# A minibinder along the edge of an SCP domain

The starting design was a 73-residue minibinder, modelled with one strand lying along a strand of its target, an SCP domain-containing protein from Gordonia.

Target sequence: MEDELIALANAARGEGGLAGVWVHPGLVRFARAHAERLAGELNLYHQDLTPVLNETDLNWAAENIACGQPDAATAHLAWWNSPGHHANIMNPEFDQIGVGVAQGRNGTWFYVQLFGRRETLA

Starting design: MKKHKKPPIPASMVKRNKGGKVEPFFPKAHLEDFVDYDEEDLKEIKKEYKMSDKNFKKFKKEVEKLRKKLKKQ

Predicted complex (target, then binder):
Amino acid sequence: MEDELIALANAARGEGGLAGVWVHPGLVRFARAHAERLAGELNLYHQDLTPVLNETDLNWAAENIACGQPDAATAHLAWWNSPGHHANIMNPEFDQIGVGVAQGRNGTWFYVQLFGRRETLA
Amino acid sequence: MKKHKKPPIPASMVKRNKGGKVEPFFPKAHLEDFVDYDEEDLKEIKKEYKMSDKNFKKFKKEVEKLRKKLKKQ
């Protein structure tokens, strides 16, 4: 599911004329940790993105979350059809991605998609 | 599951400002998700996104500006 969501984001960006986003190990770590937190609590809320910026080389980060969709394609479509989530996927300033997916005890899937922009010091 | 209006939950974004502080950032597409929120809903958003009072005041002003634009013909 995680690799599929990355592929779907990059396919959408490619069709829109944007460069693809690279997998960032730090974003993967934060996305997976938050997805597991959401699944363990059976609750849906954004994580604090300040640690994401303070613990990585990113100066910009965004988060799309969802729960209840049965697969990656359905989660992506739900985000695609929402203006704010769509804008995260299609933001030309982002160059990094990380995805985490986890399943709650009741079988509900939780999806966390992070995008980032690496800091440009010059 | 979620008390807010309709899923999905609005997207989140933060940027590091020129002073080195991390702040919530709301481009126009993100703001569109909030135009139908009442004051109580916006106060919950302030808490969820951990906005300072200053950032929340700015956020509400931008939402109201967008509401007025959507009313104009």

Binder residues Ser12, Val14 and Arg16 made backbone hydrogen bonds with the target's Glu63, Ala61 and Asn59. Just before that strand, a binder loop placed Ile9 against the target's Leu44 and Ile65, and Ala11 against its Gly84 and His85. Farther along the binder, His30, Tyr49 and Lys50 reached the target's Asn88, His46 and Asp48.

Every structure and outcome here was computed, with a prediction standing in for any laboratory measurement. Each step made one or two swaps in the parent sequence, meaning the best design up to that point.

## The paired strand and the surface around target His46

The first step put leucine in place of the binder's Ser12, which rested against the target's His46. Predicted affinity improved over the starting design, and the swap was kept.

Leu12 preserved that contact and the backbone bond to target Glu63, and also reached target Leu49. The larger, nonpolar side chain probably covered a greasy patch that serine had left open.

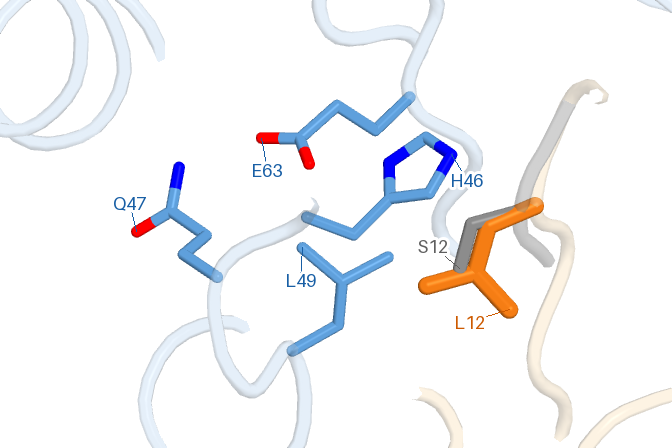
Leucine in place of Ser12, with the old side chain gray, the new one orange, and the target's His46, Gln47, Leu49 and Glu63 blue. These views use one predicted model apiece and draw its polar contacts as dashes; some don't hold up in repeat predictions, and the text doesn't count them.

Next came arginine in place of Lys15, which lay on the target's Trp60, and phenylalanine in place of Tyr49, which lay on its His46. Binding rose, according to the model, and both swaps joined the parent sequence.

Each new residue kept the same partner, so the contacts do not explain the gain. Arginine's flat tip may suit a tryptophan ring, but neither swap was tested alone.

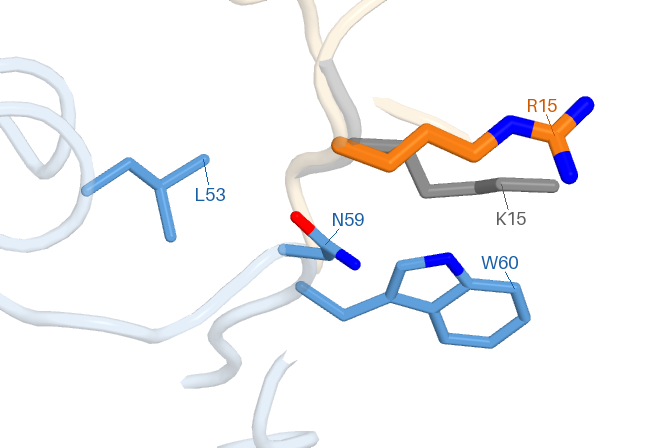
Arginine in place of Lys15, beside the target's Leu53, Asn59 and Trp60.

## The loops and the start of the strand

Methionine went in place of Pro8, a loop residue with no lasting target contact, and arginine in place of Lys50, which in this parent only leaned on the target's Asp48. Modelled affinity improved, and both were carried forward.

Met8 settled against the target's Ala66, Ala78, Trp79 and His85, while Arg50 formed a salt bridge with its Asp48. The binder's Pro7 also gained a backbone bond to target Cys67, and Ile9 picked up target Tyr45 and His46. Filling a mostly nonpolar pocket is a plausible reason, although the salt bridge could share the credit.

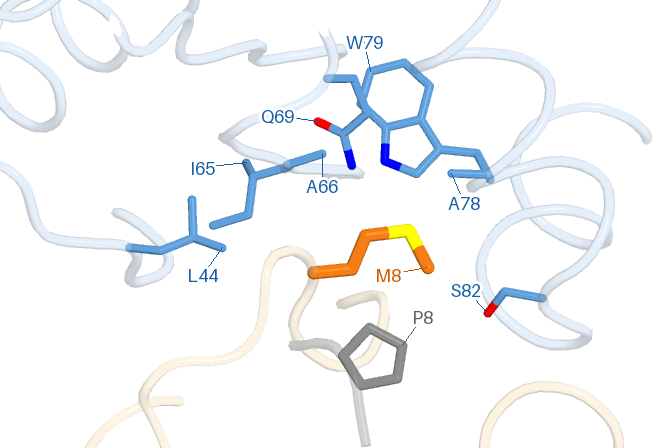
Methionine in place of Pro8, among the target's Leu44, Ile65, Ala66, Gln69, Ala78, Trp79 and Ser82.

The following step put leucine in place of Pro27, in a loop, and arginine in place of Lys54, in the binder's third helix. Neither old residue consistently touched the target. The prediction was an improvement over the parent sequence, so both stayed.

Leu27 only grazed the target's Ala87 and Asn91, and Arg54 found no partner. Such light contact leaves the gain largely unexplained.

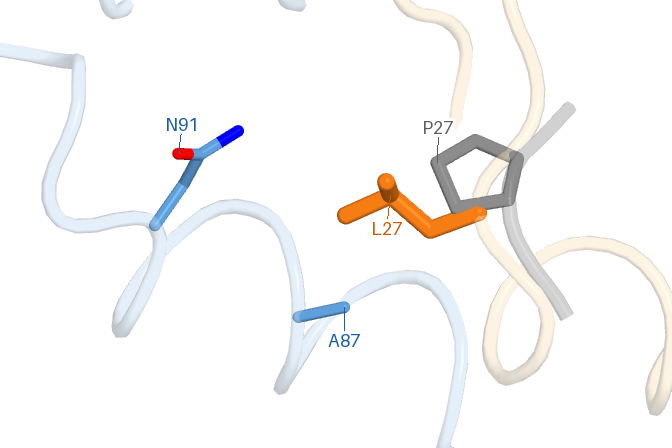
Leucine in place of Pro27, near the target's Ala87 and Asn91.

Tyrosine was then tried in place of Leu12, which sat against the target's His46 and Leu49. Binding held steady in the model, and leucine remained.

Tyr12 touched the same pair and kept the bond to target Glu63, though it lost a backbone bond to target Asn88. Both leucine and tyrosine reached the target's Leu49 where serine had not, which suggests that reach mattered more than shape.

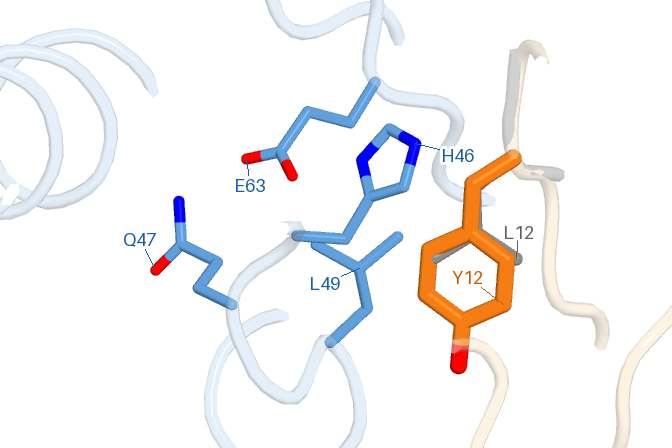
Tyrosine in place of Leu12, with the target's His46, Gln47, Leu49 and Glu63.

Glycine in place of Pro7 came together with glutamate in place of Lys28. In this parent, neither old residue had a stable hold on the target. Computed affinity improved, and both swaps entered the parent sequence.

Gly7 made the backbone bond to target Cys67 that Pro7 had shown earlier but had not maintained. Glycine's flexibility may have let the loop line up more easily. Glu28 made no regular contact, but its reversed charge could also have contributed.

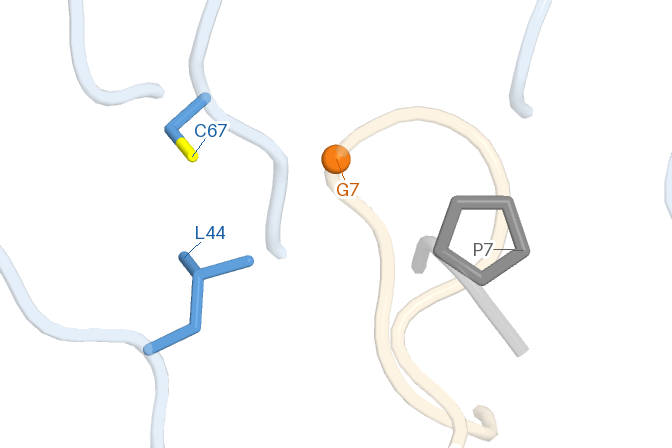
Glycine in place of Pro7, near the target's Leu44 and Cys67, with the old binder laid onto the new pose.

## Around target Trp60 and the Pro83 helix

The next step put tyrosine in place of Phe25, which touched the target's Trp60, and leucine in place of Glu32, which touched its Pro83. Predicted affinity showed no real departure from the parent sequence, and neither swap was kept.

Both new side chains met the same partners as before. Apparently the added hydroxyl and the more nonpolar side chain, taken together, offered little extra.

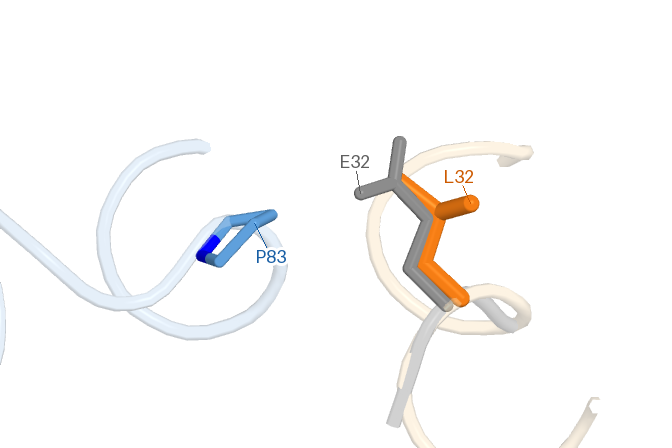
Leucine in place of Glu32, beside the target's Pro83.

Glutamate was tried in place of Lys21, on the binder's second strand, with phenylalanine in place of Tyr37, in a loop. Neither position engaged the target. Modelled binding stayed level, and the parent sequence stood. The replacements also lay outside the interface, which probably explains the result.

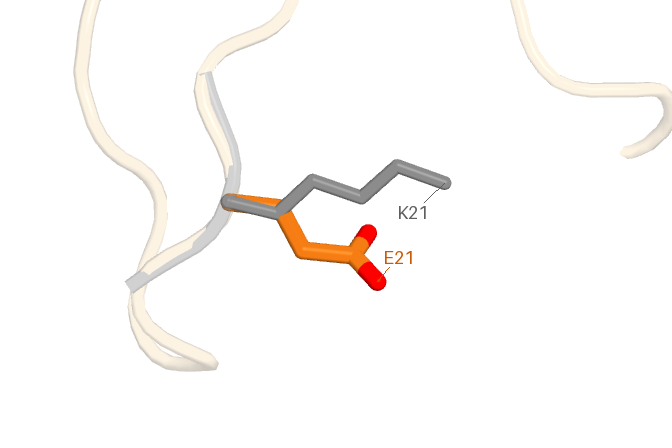
Glutamate in place of Lys21, with no target residue close enough to draw.

Leucine then went in place of Ala11, which nestled against the target's Gly84 and His85, and proline in place of Asp33, which brushed its Ser82. Expected affinity was sharply reduced, and the pair was discarded.

The model could no longer place the binder with confidence, so there were no new contacts to read. Leucine may have been too bulky for the space against the target's helix. Proline, which lacks a backbone amide hydrogen, may equally have disrupted the binder's first helix.

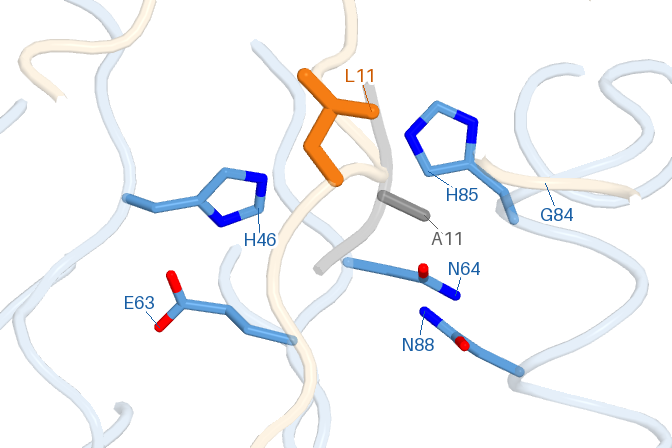
Leucine in place of Ala11, with the target's His46, Glu63, Asn64, Gly84, His85 and Asn88.

## The rim of the interface and the end of the strand

Methionine in place of His4 was paired with glutamate in place of Lys65. The histidine skimmed the target's Asn43 and Leu44, while the lysine, on the third helix, had no regular partner. The affinity prediction was about the same as for the parent sequence, which was retained.

Met4 made only glancing contact with target Leu44, and Glu65 none that lasted. The methionine probably buried too little surface to matter.

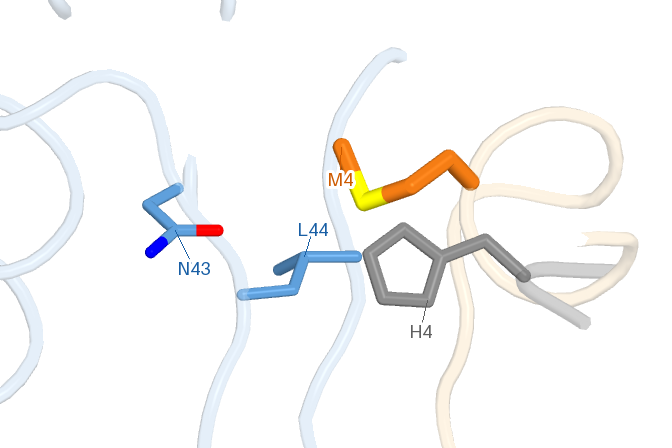
Methionine in place of His4, near the target's Asn43 and Leu44.

Glutamine was tried in place of Asn55, another third-helix residue off the interface. Binding held steady in the prediction, and the swap was dropped. Gln55 found no target partner either, so a slightly longer amide presumably changed little.

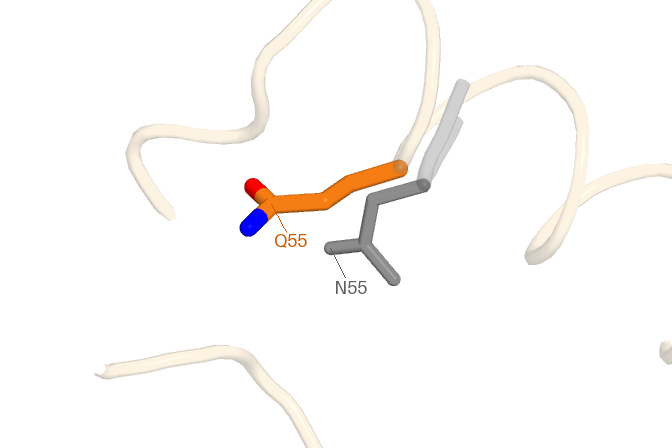
Glutamine in place of Asn55, with no target residue near enough to show.

Threonine then went in place of Arg16, which hydrogen-bonded to the target's Asn54 and paired through its backbone with target Asn59. Computed affinity was essentially unchanged, and arginine stayed.

Thr16 lost the first bond and kept the second. The bond to target Asn54 therefore seems to have been dispensable, as polar contacts that compete with water often are.

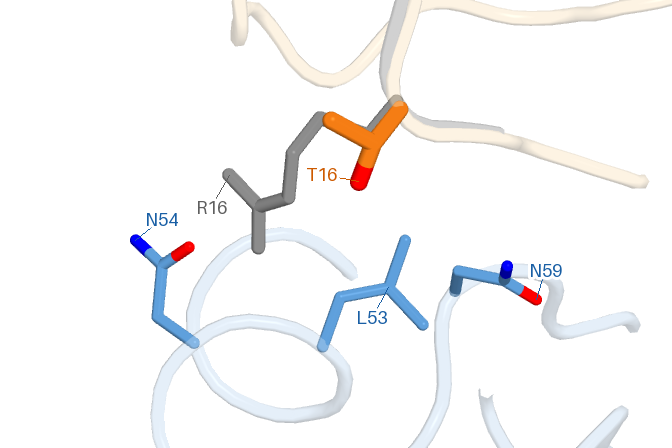
Threonine in place of Arg16, beside the target's Leu53, Asn54 and Asn59.

Histidine in place of Lys3 came with another try of phenylalanine in place of Tyr37, both at loop positions without a steady partner. Predicted affinity stayed close to that of the parent sequence, and neither was adopted. The new residues did not engage the target either, the likely reason that little changed.

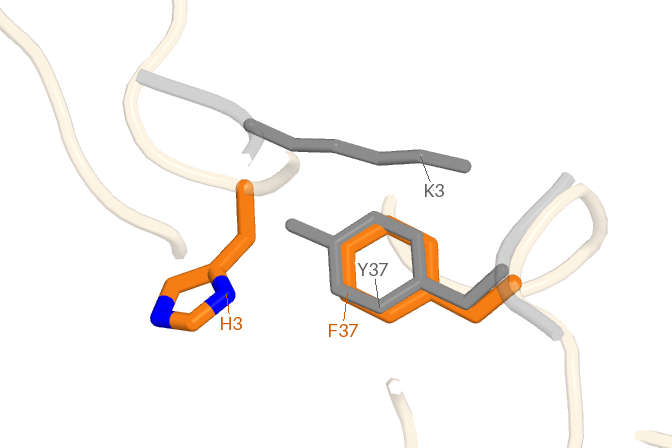
Histidine in place of Lys3 and phenylalanine in place of Tyr37, with no target residue in drawing range.

Proline was tried in place of Lys5, with alanine in place of Glu64. Neither binder residue had been holding the target. Binding stayed level, according to the model, and the parent sequence was left alone. Pro5 and Ala64 formed no lasting contacts, suggesting that these positions had some freedom to vary.

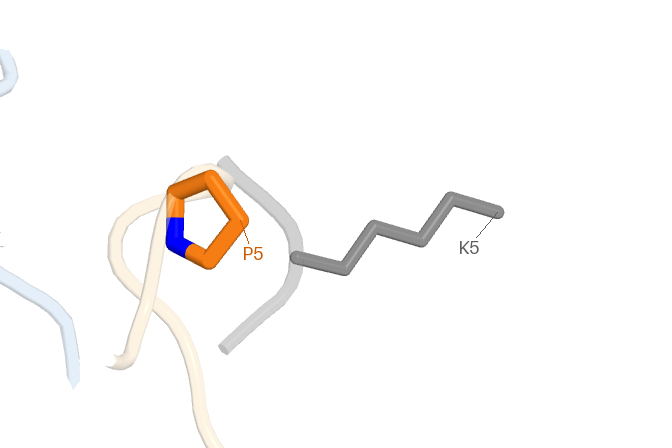
Proline in place of Lys5, with the old binder laid onto the new pose and no target residue close enough to draw.

## The contacts at target Trp79 and Trp60

Glutamine went in place of Met8, which occupied the pocket formed by the target's Ala66, Ala78, Trp79 and His85. With it came serine in place of Pro10, whose backbone bonded to target His46. Modelled affinity was greatly reduced, and both swaps were rejected.

The loop appeared to slip by one residue. Gln8 bonded to the backbone of target Cys67, while Ile9 moved into the pocket and gave up the target's Leu44, Tyr45 and His46. Ser10 made hydrogen bonds with the target's His46, Ile65 and His85. Those bonds probably could not make up for having one nonpolar anchor where there had been two, though either swap could have driven the shift.

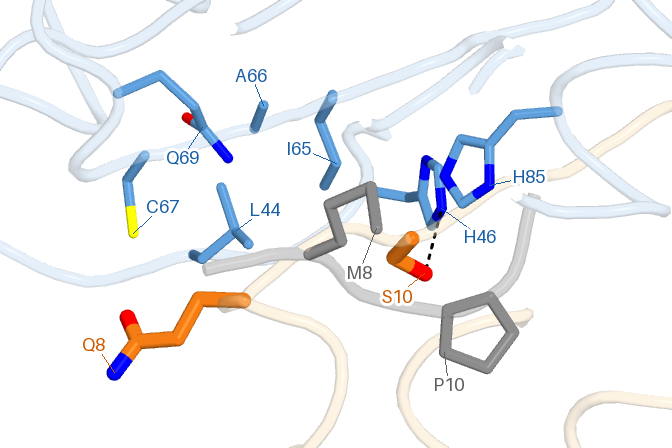
Glutamine in place of Met8 and serine in place of Pro10, with the target's Leu44, His46, Ile65, Ala66, Cys67, Gln69 and His85.

Tyrosine in place of Phe25 was tried again, now with serine in place of Lys72. The phenylalanine rested on the target's Trp60, and the lysine had no steady contact. The prediction showed no clear departure from the parent sequence, which stayed as it was.

Tyr25 only brushed target Trp60, and Ser72 remained unengaged. With tyrosine here in two level results, the hydroxyl seems to have mattered little.

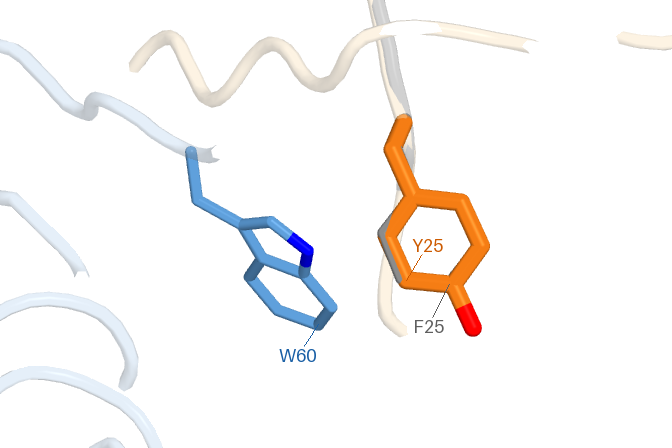
Tyrosine in place of Phe25, beside the target's Trp60.

## The whole interface

The best design overall carried nine swaps: Gly7, Met8, Leu12, Arg15, Leu27, Glu28, Phe49, Arg50 and Arg54. Its predicted binding was far better than that of the starting design, and its interface was modelled with confidence.

Final design: MKKHKKGMIPALMVRRNKGGKVEPFFLEAHLEDFVDYDEEDLKEIKKEFRMSDRNFKKFKKEVEKLRKKLKKQ

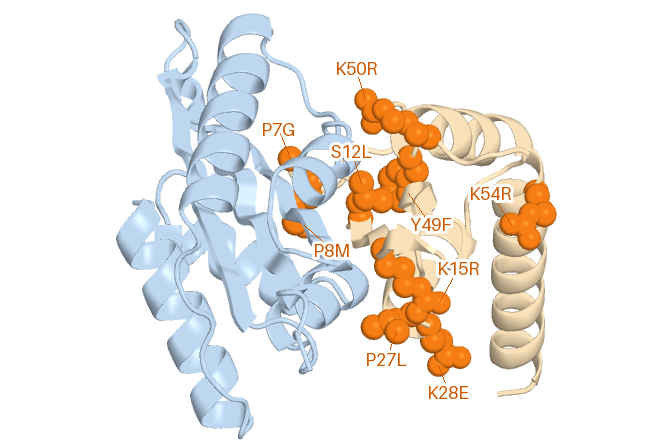
The whole final complex, with the target pale blue, the binder pale orange, and side chains that differ from the start as orange spheres.

Against this target, the predictions favor a binder strand that pairs with the target's Asn59, Ala61 and Glu63, preceded by a loop that bonds to its Cys67. In that loop they favor two nonpolar anchors: Met8 in the pocket by target Trp79, and Ile9 over target Leu44 and Ile65. The best design framed these with a flexible Gly7, a rigid Pro10 and a small Ala11.

On the strand, the predictions favor a side chain at position 12 large enough to reach target Leu49, either leucine or tyrosine, while position 16 accepted arginine or threonine. The binder's Met13 and Val14 added nonpolar contacts but were never varied. Arg15 on target Trp60, Phe49 on target His46 and Arg50 against target Asp48 each arrived in a favorable pair, so their separate worth is unknown.

The changes to avoid also came in pairs: polar residues at binder positions 8 and 10, and bulk at position 11 combined with a proline in the first helix. Swaps at the fringe of the interface or beyond it mostly left predicted binding where it was.